Side-chain changes in a nanobody against a Paenibacillus DUF4279 protein

The target is a DUF4279 domain-containing protein from Paenibacillus: MSLLSGACSLLIRGEGLDKESIDNNLKITHTGYIIKGQSIKHSKITAPKDVWTYEMKFQQDEKPSTVLRNLIMKLIPVKNYLYDDKFEDICIRMYLQSEWAQMYFDLSAAIIKVLAELNIRFEVSILSWGGVQE

The starting nanobody, numbered sequentially like the target, was: EVQLVESGGGVVQPGGSLRLSCAASGSTSDYEGEAWYRQAPGKQRELVALILWNGRTRSADSVKGRFTISRVNAKDTVYLQMNSLRPEDTALYYCYMPLRDVIELFPYWGQGTLVTVSS

Predicted complex (target, then binder):
Amino acid sequence: MSLLSGACSLLIRGEGLDKESIDNNLKITHTGYIIKGQSIKHSKITAPKDVWTYEMKFQQDEKPSTVLRNLIMKLIPVKNYLYDDKFEDICIRMYLQSEWAQMYFDLSAAIIKVLAELNIRFEVSILSWGGVQE
Amino acid sequence: EVQLVESGGGVVQPGGSLRLSCAASGSTSDYEGEAWYRQAPGKQRELVALILWNGRTRSADSVKGRFTISRVNAKDTVYLQMNSLRPEDTALYYCYMPLRDVIELFPYWGQGTLVTVSS
Repeated sequence: MSLLSGACSLLIRGEGLDKESIDNNLKITHTGYIIKGQSIKHSKITAPKDVWTYEMKFQQDEKPSTVLRNLIMKLIPVKNYLYDDKFEDICIRMYLQSEWAQMYFDLSAAIIKVLAELNIRFEVSILSWGGVQE
Repeated sequence: EVQLVESGGGVVQPGGSLRLSCAASGSTSDYEGEAWYRQAPGKQRELVALILWNGRTRSADSVKGRFTISRVNAKDTVYLQMNSLRPEDTALYYCYMPLRDVIELFPYWGQGTLVTVSS
């Protein structure tokens, strides 16, 4: 079964981040940037740190593993930059949303090896609406 | 900040109808879906109906055929049309909307609107 929607993202948190410098060094234009103290879009919570984000949304029928592969392959050439001391936290997040209670995705051994080489935290965030297919 | 405000609750006789509204203030650009829940005295909160980001809906078996959920995107408002009401539908009705930022998924709940079905 395929998931209906989702995204893979790179998140970098720190204080005093320079978003243009990060873009230039990663060769990736951020899709979002939050400044420390700024209200998070949908809540009363304020951001405790600056957050640089790059989000790759799944296209229709696109496998989560394909999007993850595309993201991590962008990072391998610049992996040493990911260890910059200004980055207090860095992770790759896979967001998965499904109408259905049952969900499935897989990661090949090749993808897992690349994730291990990047040596950054990998997170999965899930929203399931609990439907049962007939 | 997003706030959800329910309205349309009240007292009706069995067989009557009510239309509940849930209006969202703020932003719904990251809309994942919305649901109505209800909680009767002494019971656990239960799902009544949901509407998904793609417009698909689902209702609990206990209300299927009687309640219809719908959304008017231009008004950022979700409705629950409640027909053929029964005494067991008496409850406090809440709307629920999860909104996603790339950073986090935030659950939002309304304060609730009371529906009383009595003869």

All structures and binding outcomes here are computer predictions rather than measurements.

The first variant, E32K+L52M, was predicted to bind worse than the starting design, which served as the reference. In CDR1, E32 had hydrogen-bonded to target Y95 and Q97 and touched L127, while L52 in CDR2 lay against target E99 and W129. Lysine cannot accept hydrogen bonds as glutamate does, which may have mattered, but the variant had no reliable pose and neither change was tried alone.

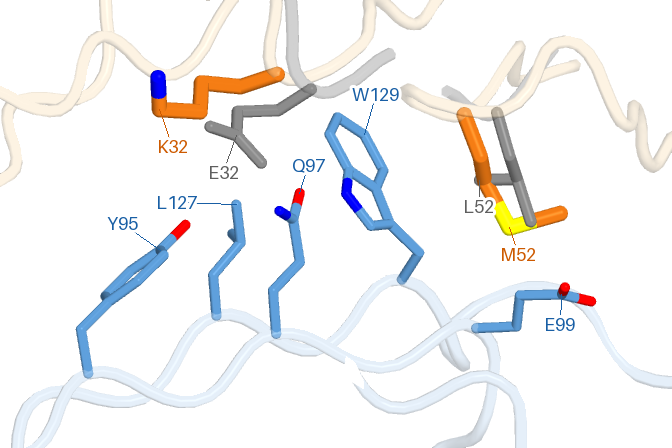
E32K+L52M near target Y95, Q97, E99, L127 and W129, with old side chains gray, new ones orange and target residues blue. Throughout, dashed lines are the polar contacts of just the one model drawn; only those that persist from model to model count as bonds in the text.

L105F, in CDR3, was also expected to hurt. The leucine had rested on target L127, and with phenylalanine the complex could not be modelled with confidence. A rigid ring may fit this spot poorly even though it is hydrophobic.

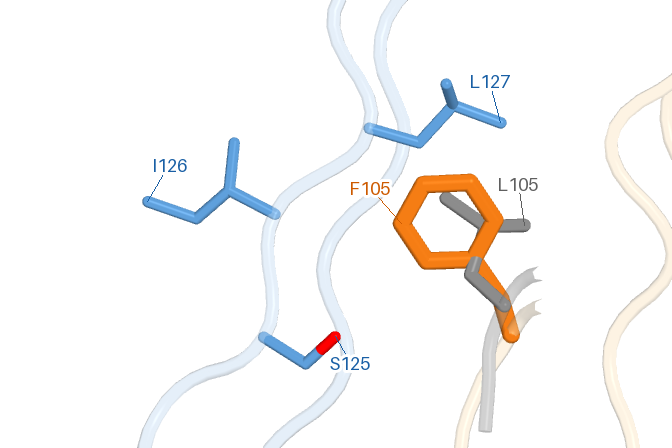
L105F beside target S125, I126 and L127.

P98A, also in CDR3, was predicted to bind far better and became the reference. Alanine kept proline's contacts with target L127 and W129. Framework Y37 now packed against W129 and hydrogen-bonded to its backbone, and binder S29 gained a backbone hydrogen bond to target H42, although binder E1 and L52 lost packing. Removing the proline ring plausibly let the nanobody settle more closely around W129.

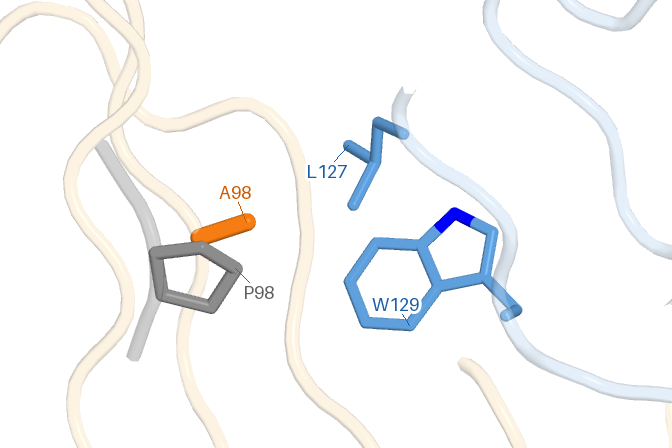
P98A with target L127 and W129.

L99Y+V102P in CDR3 was far inferior by the score. Tyrosine kept leucine's contact with target H42 and added a hydrogen bond to K41. However, V102 had packed against target T53 and E55 and made a backbone hydrogen bond to R93, whereas proline kept only the T53 contact. Binder S29 and D30 also lost hydrogen bonds to H42. Proline restricts the backbone and may have distorted the loop, though the tyrosine could share responsibility.

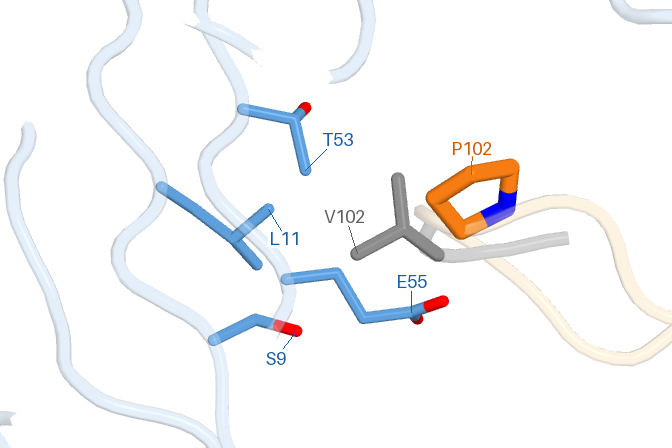
V102P near target S9, L11, T53 and E55.

R58Q in CDR2 was predicted to be neutral and was not kept. Glutamine still lay against target E99 but gave up arginine's salt bridge to it, so that charge pair apparently contributed little.

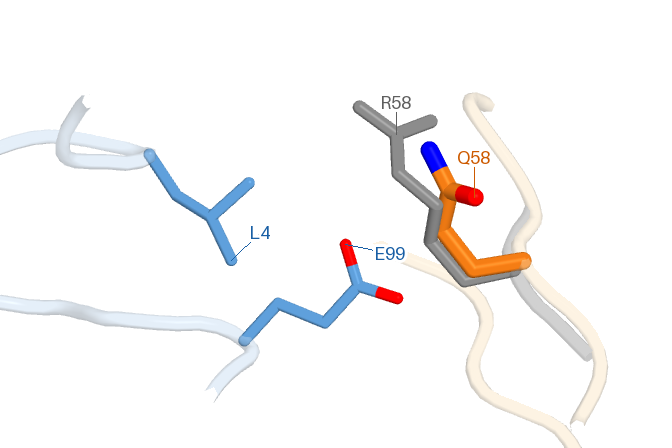
R58Q with target L4 and E99.

The CDR3 pair D101T+E104Y was expected to help, and it joined P98A in the reference. Position 101 had no consistent target contact before or after. E104 had only grazed target R93, whereas tyrosine packed against I40, a contact that binder F106 gave up. An aromatic ring probably suits that hydrophobic side chain, but the pair also removed two negative charges, so the gain cannot be assigned to either change.

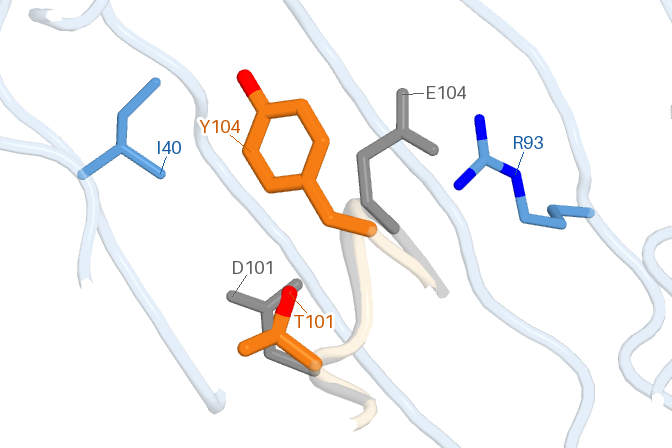
D101T+E104Y near target I40 and R93.

I103W was predicted to bind worse. This CDR3 isoleucine had packed against target I34, V51 and T53, with a backbone hydrogen bond to R93. Tryptophan kept most of that and hydrogen-bonded to T53, but binder S29 lost a hydrogen bond to target K41 and binder E32 lost packing on Q97. The larger ring may have been accommodated at the expense of CDR1.

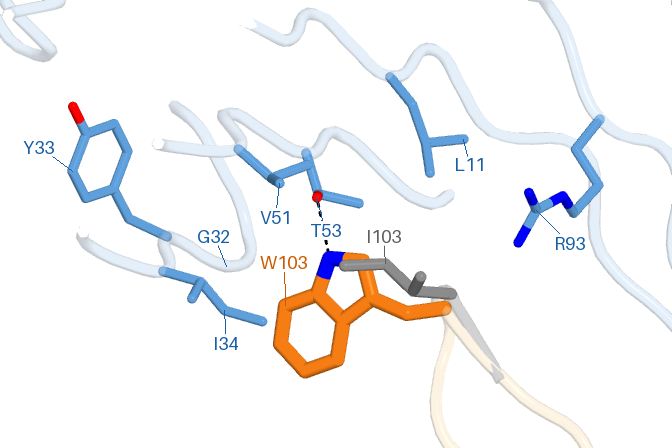
I103W among target L11, I34, V51, T53 and R93.

G33N+L105R was predicted to be strongly deleterious. G33 in CDR1 had just brushed target W129, L105 had covered L127, and the variant gave no trustworthy pose. Asparagine may have crowded the glycine's space, or arginine may have been a poor partner for a leucine. Both replacements of L105 were consistent with a preference for a compact aliphatic side chain.

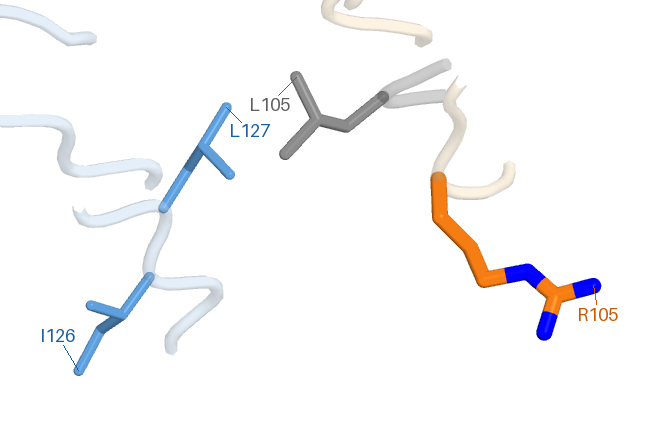
L105R beside target I126 and L127.

With L52H+L99F, predicted binding was about the same, and the reference stood. Histidine kept leucine's contact with target L4 and traded packing on W129 for a hydrogen bond to Q97. Phenylalanine lay against target H42, as leucine had. Both positions seemed tolerant, unless a gain at one offset a loss at the other.

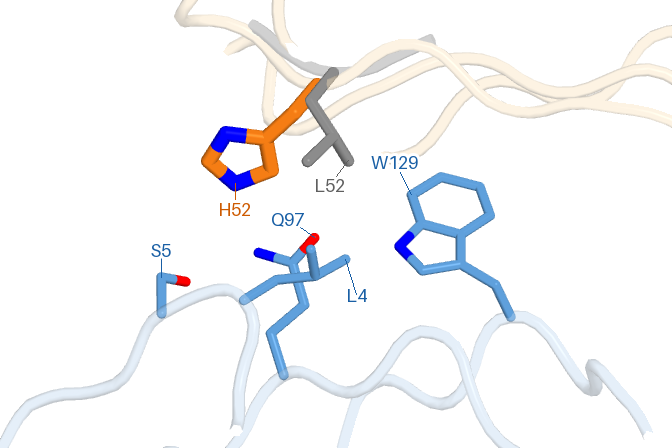
L52H with target L4, S5, Q97 and W129.

T28Q+R100W came out far inferior by the score. T28 in CDR1 had been at the very edge of target H42, and glutamine made no lasting contact. R100 in CDR3 had formed a salt bridge with target E55 while lying against Y95. Tryptophan packed against Y95 and S125 but could not replace the charge pair.

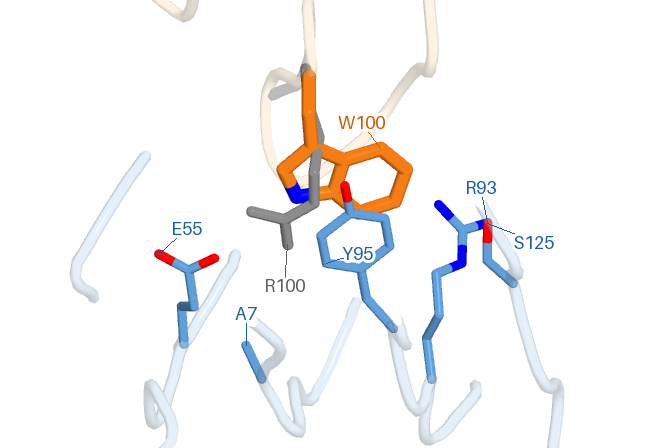
R100W among target E55, R93, Y95 and S125.

R100W alone was likewise predicted to bind far worse, so T28Q was not needed to explain the drop. The Y95 contact survived and the E55 salt bridge again disappeared, while framework L47 lost its contact with target G131. The position probably needs a positive charge, though tryptophan's bulk may have added to the cost.

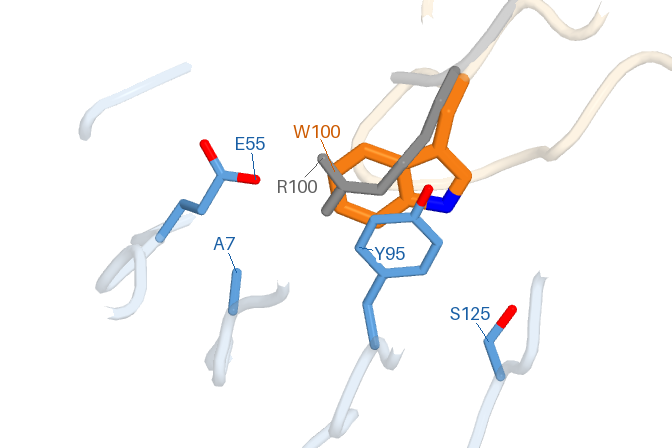
R100W alone, with target A7, E55, Y95 and S125.

L50R+L52K in CDR2 was expected to hurt. Both leucines had packed against target W129, with L50 also touching E99 and L52 touching L4. Both new side chains formed salt bridges with E99, but only arginine stayed on W129, and the L4 contact was lost. The added charge pairs apparently did not repay the loss of hydrophobic cover.

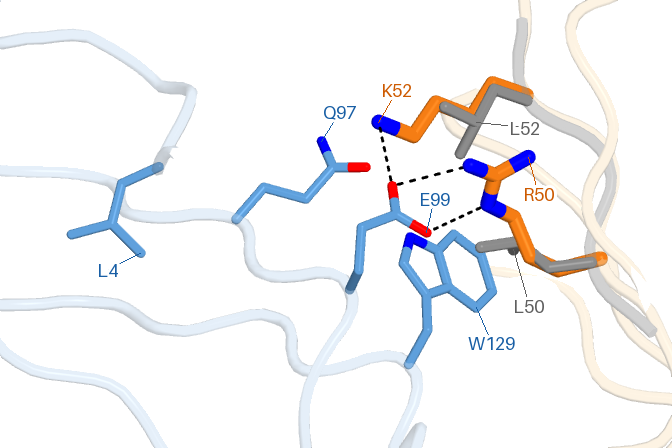
L50R+L52K near target L4, Q97, E99 and W129.

R56Q in CDR2 was superior by the score and was carried into the reference. Arginine had paired with target E99 in the starting design, but by this stage it had no stable target contact, and glutamine had none either. The contacts do not explain the gain.

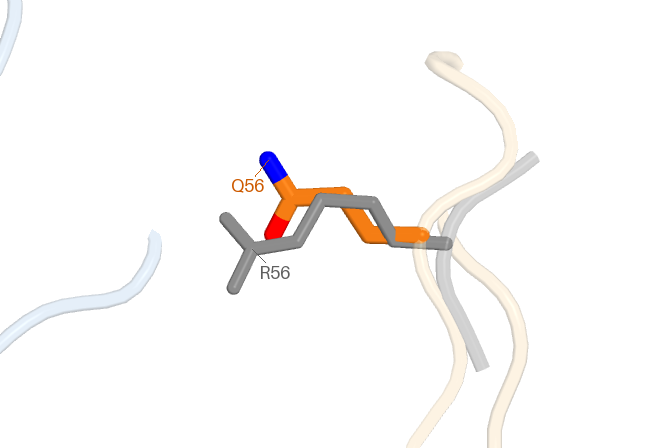
R56Q, with no target residue close enough to be drawn.

The model predicted A98L+F106L, both in CDR3, to be deleterious. The new leucines kept the existing contacts, with target W129 at position 98 and target H42 at position 106. Yet framework Y37 and L47 lost packing on target W129 and G131, and binder R100 came near the like-charged target K57. Extra bulk at 98 may have shifted the fit, which would agree with alanine outperforming proline, but the loss of the ring at 106 could also have counted.

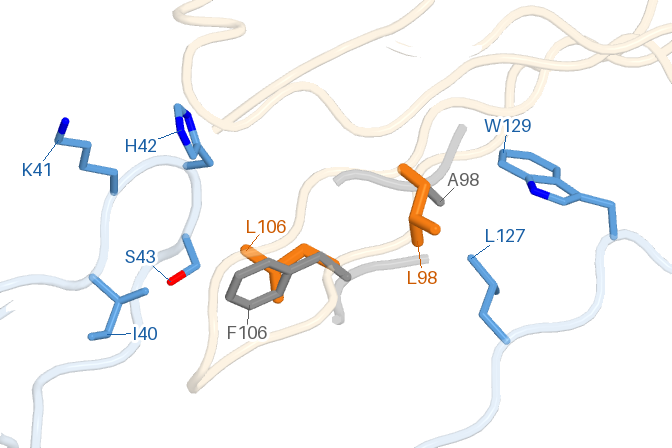
A98L+F106L near target I40, H42, L127 and W129.

On its own, L50Q was predicted to bind far worse. Glutamine touched the same target residues as leucine, E99 and W129, so the contacts alone do not account for the drop. A likely reason is the cost of burying a polar group against the tryptophan, which would also fit the result with L50R+L52K.

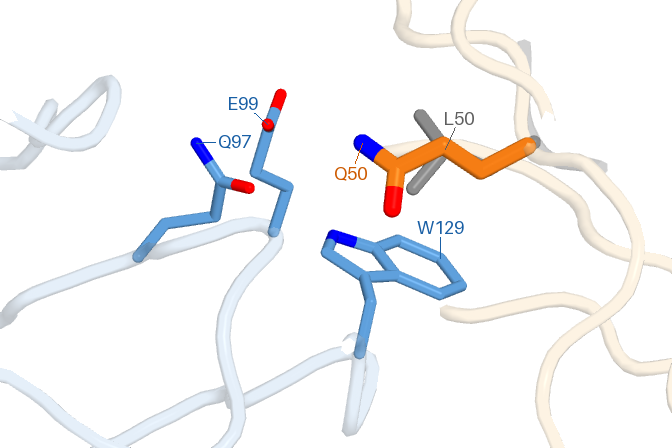
L50Q with target Q97, E99 and W129.

R100K+I103T was inferior by the score. Lysine preserved both the salt bridge to target E55 and the packing on Y95. Threonine kept the I34 contact and the backbone hydrogen bond to R93, and it reached target L11, but it lost V51 and T53. A smaller, more polar residue probably filled this patch less well, although lysine may also be an imperfect substitute for arginine.

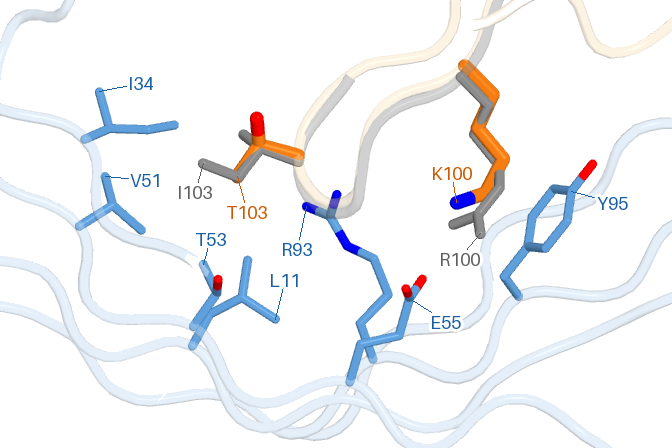
R100K+I103T among target I34, V51, T53, E55, R93 and Y95.

The best design overall carried R56Q+P98A+D101T+E104Y. It had a confidently modelled interface and was predicted to bind far better than the start: EVQLVESGGGVVQPGGSLRLSCAASGSTSDYEGEAWYRQAPGKQRELVALILWNGQTRSADSVKGRFTISRVNAKDTVYLQMNSLRPEDTALYYCYMALRTVIYLFPYWGQGTLVTVSS

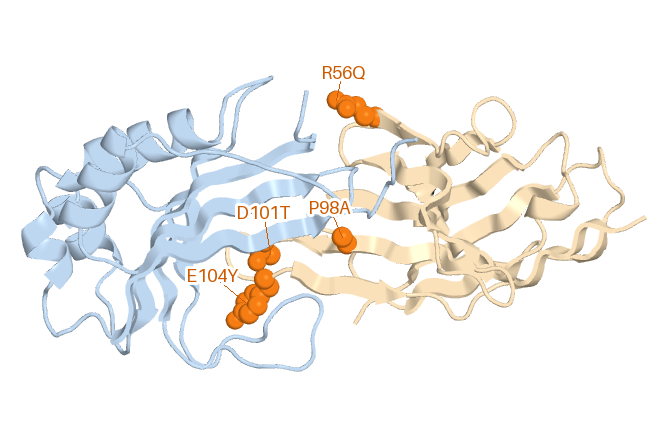
The final complex, with the target pale blue, the binder pale orange and the side chains that differ from the start as orange spheres.

Against this target, the predictions favor a close, mostly hydrophobic fit around W129, supplied by binder A35, Y37, L47, L50, L52, Y96 and A98. Leucine at 50 and a small residue at 98 looked most important there. Along CDR3, they favor a positive R100 facing target E55, a mid-sized hydrophobic I103 on target I34, V51 and T53, and leucine at 105 on target L127. Backbone hydrogen bonds from binder 102 and 103 to target R93 appear worth preserving, as do CDR1's polar contacts with target K41, H42, Y95 and Q97. Tyrosine at 104, next to target I40, was favored together with T101.

The predictions argue against polar residues at binder 50, large rings at 100, 103 or 105, and probably proline at 102. They gave little reason to pursue salt bridges to target E99, since removing one was neutral and adding two in place of leucines was expected to hurt.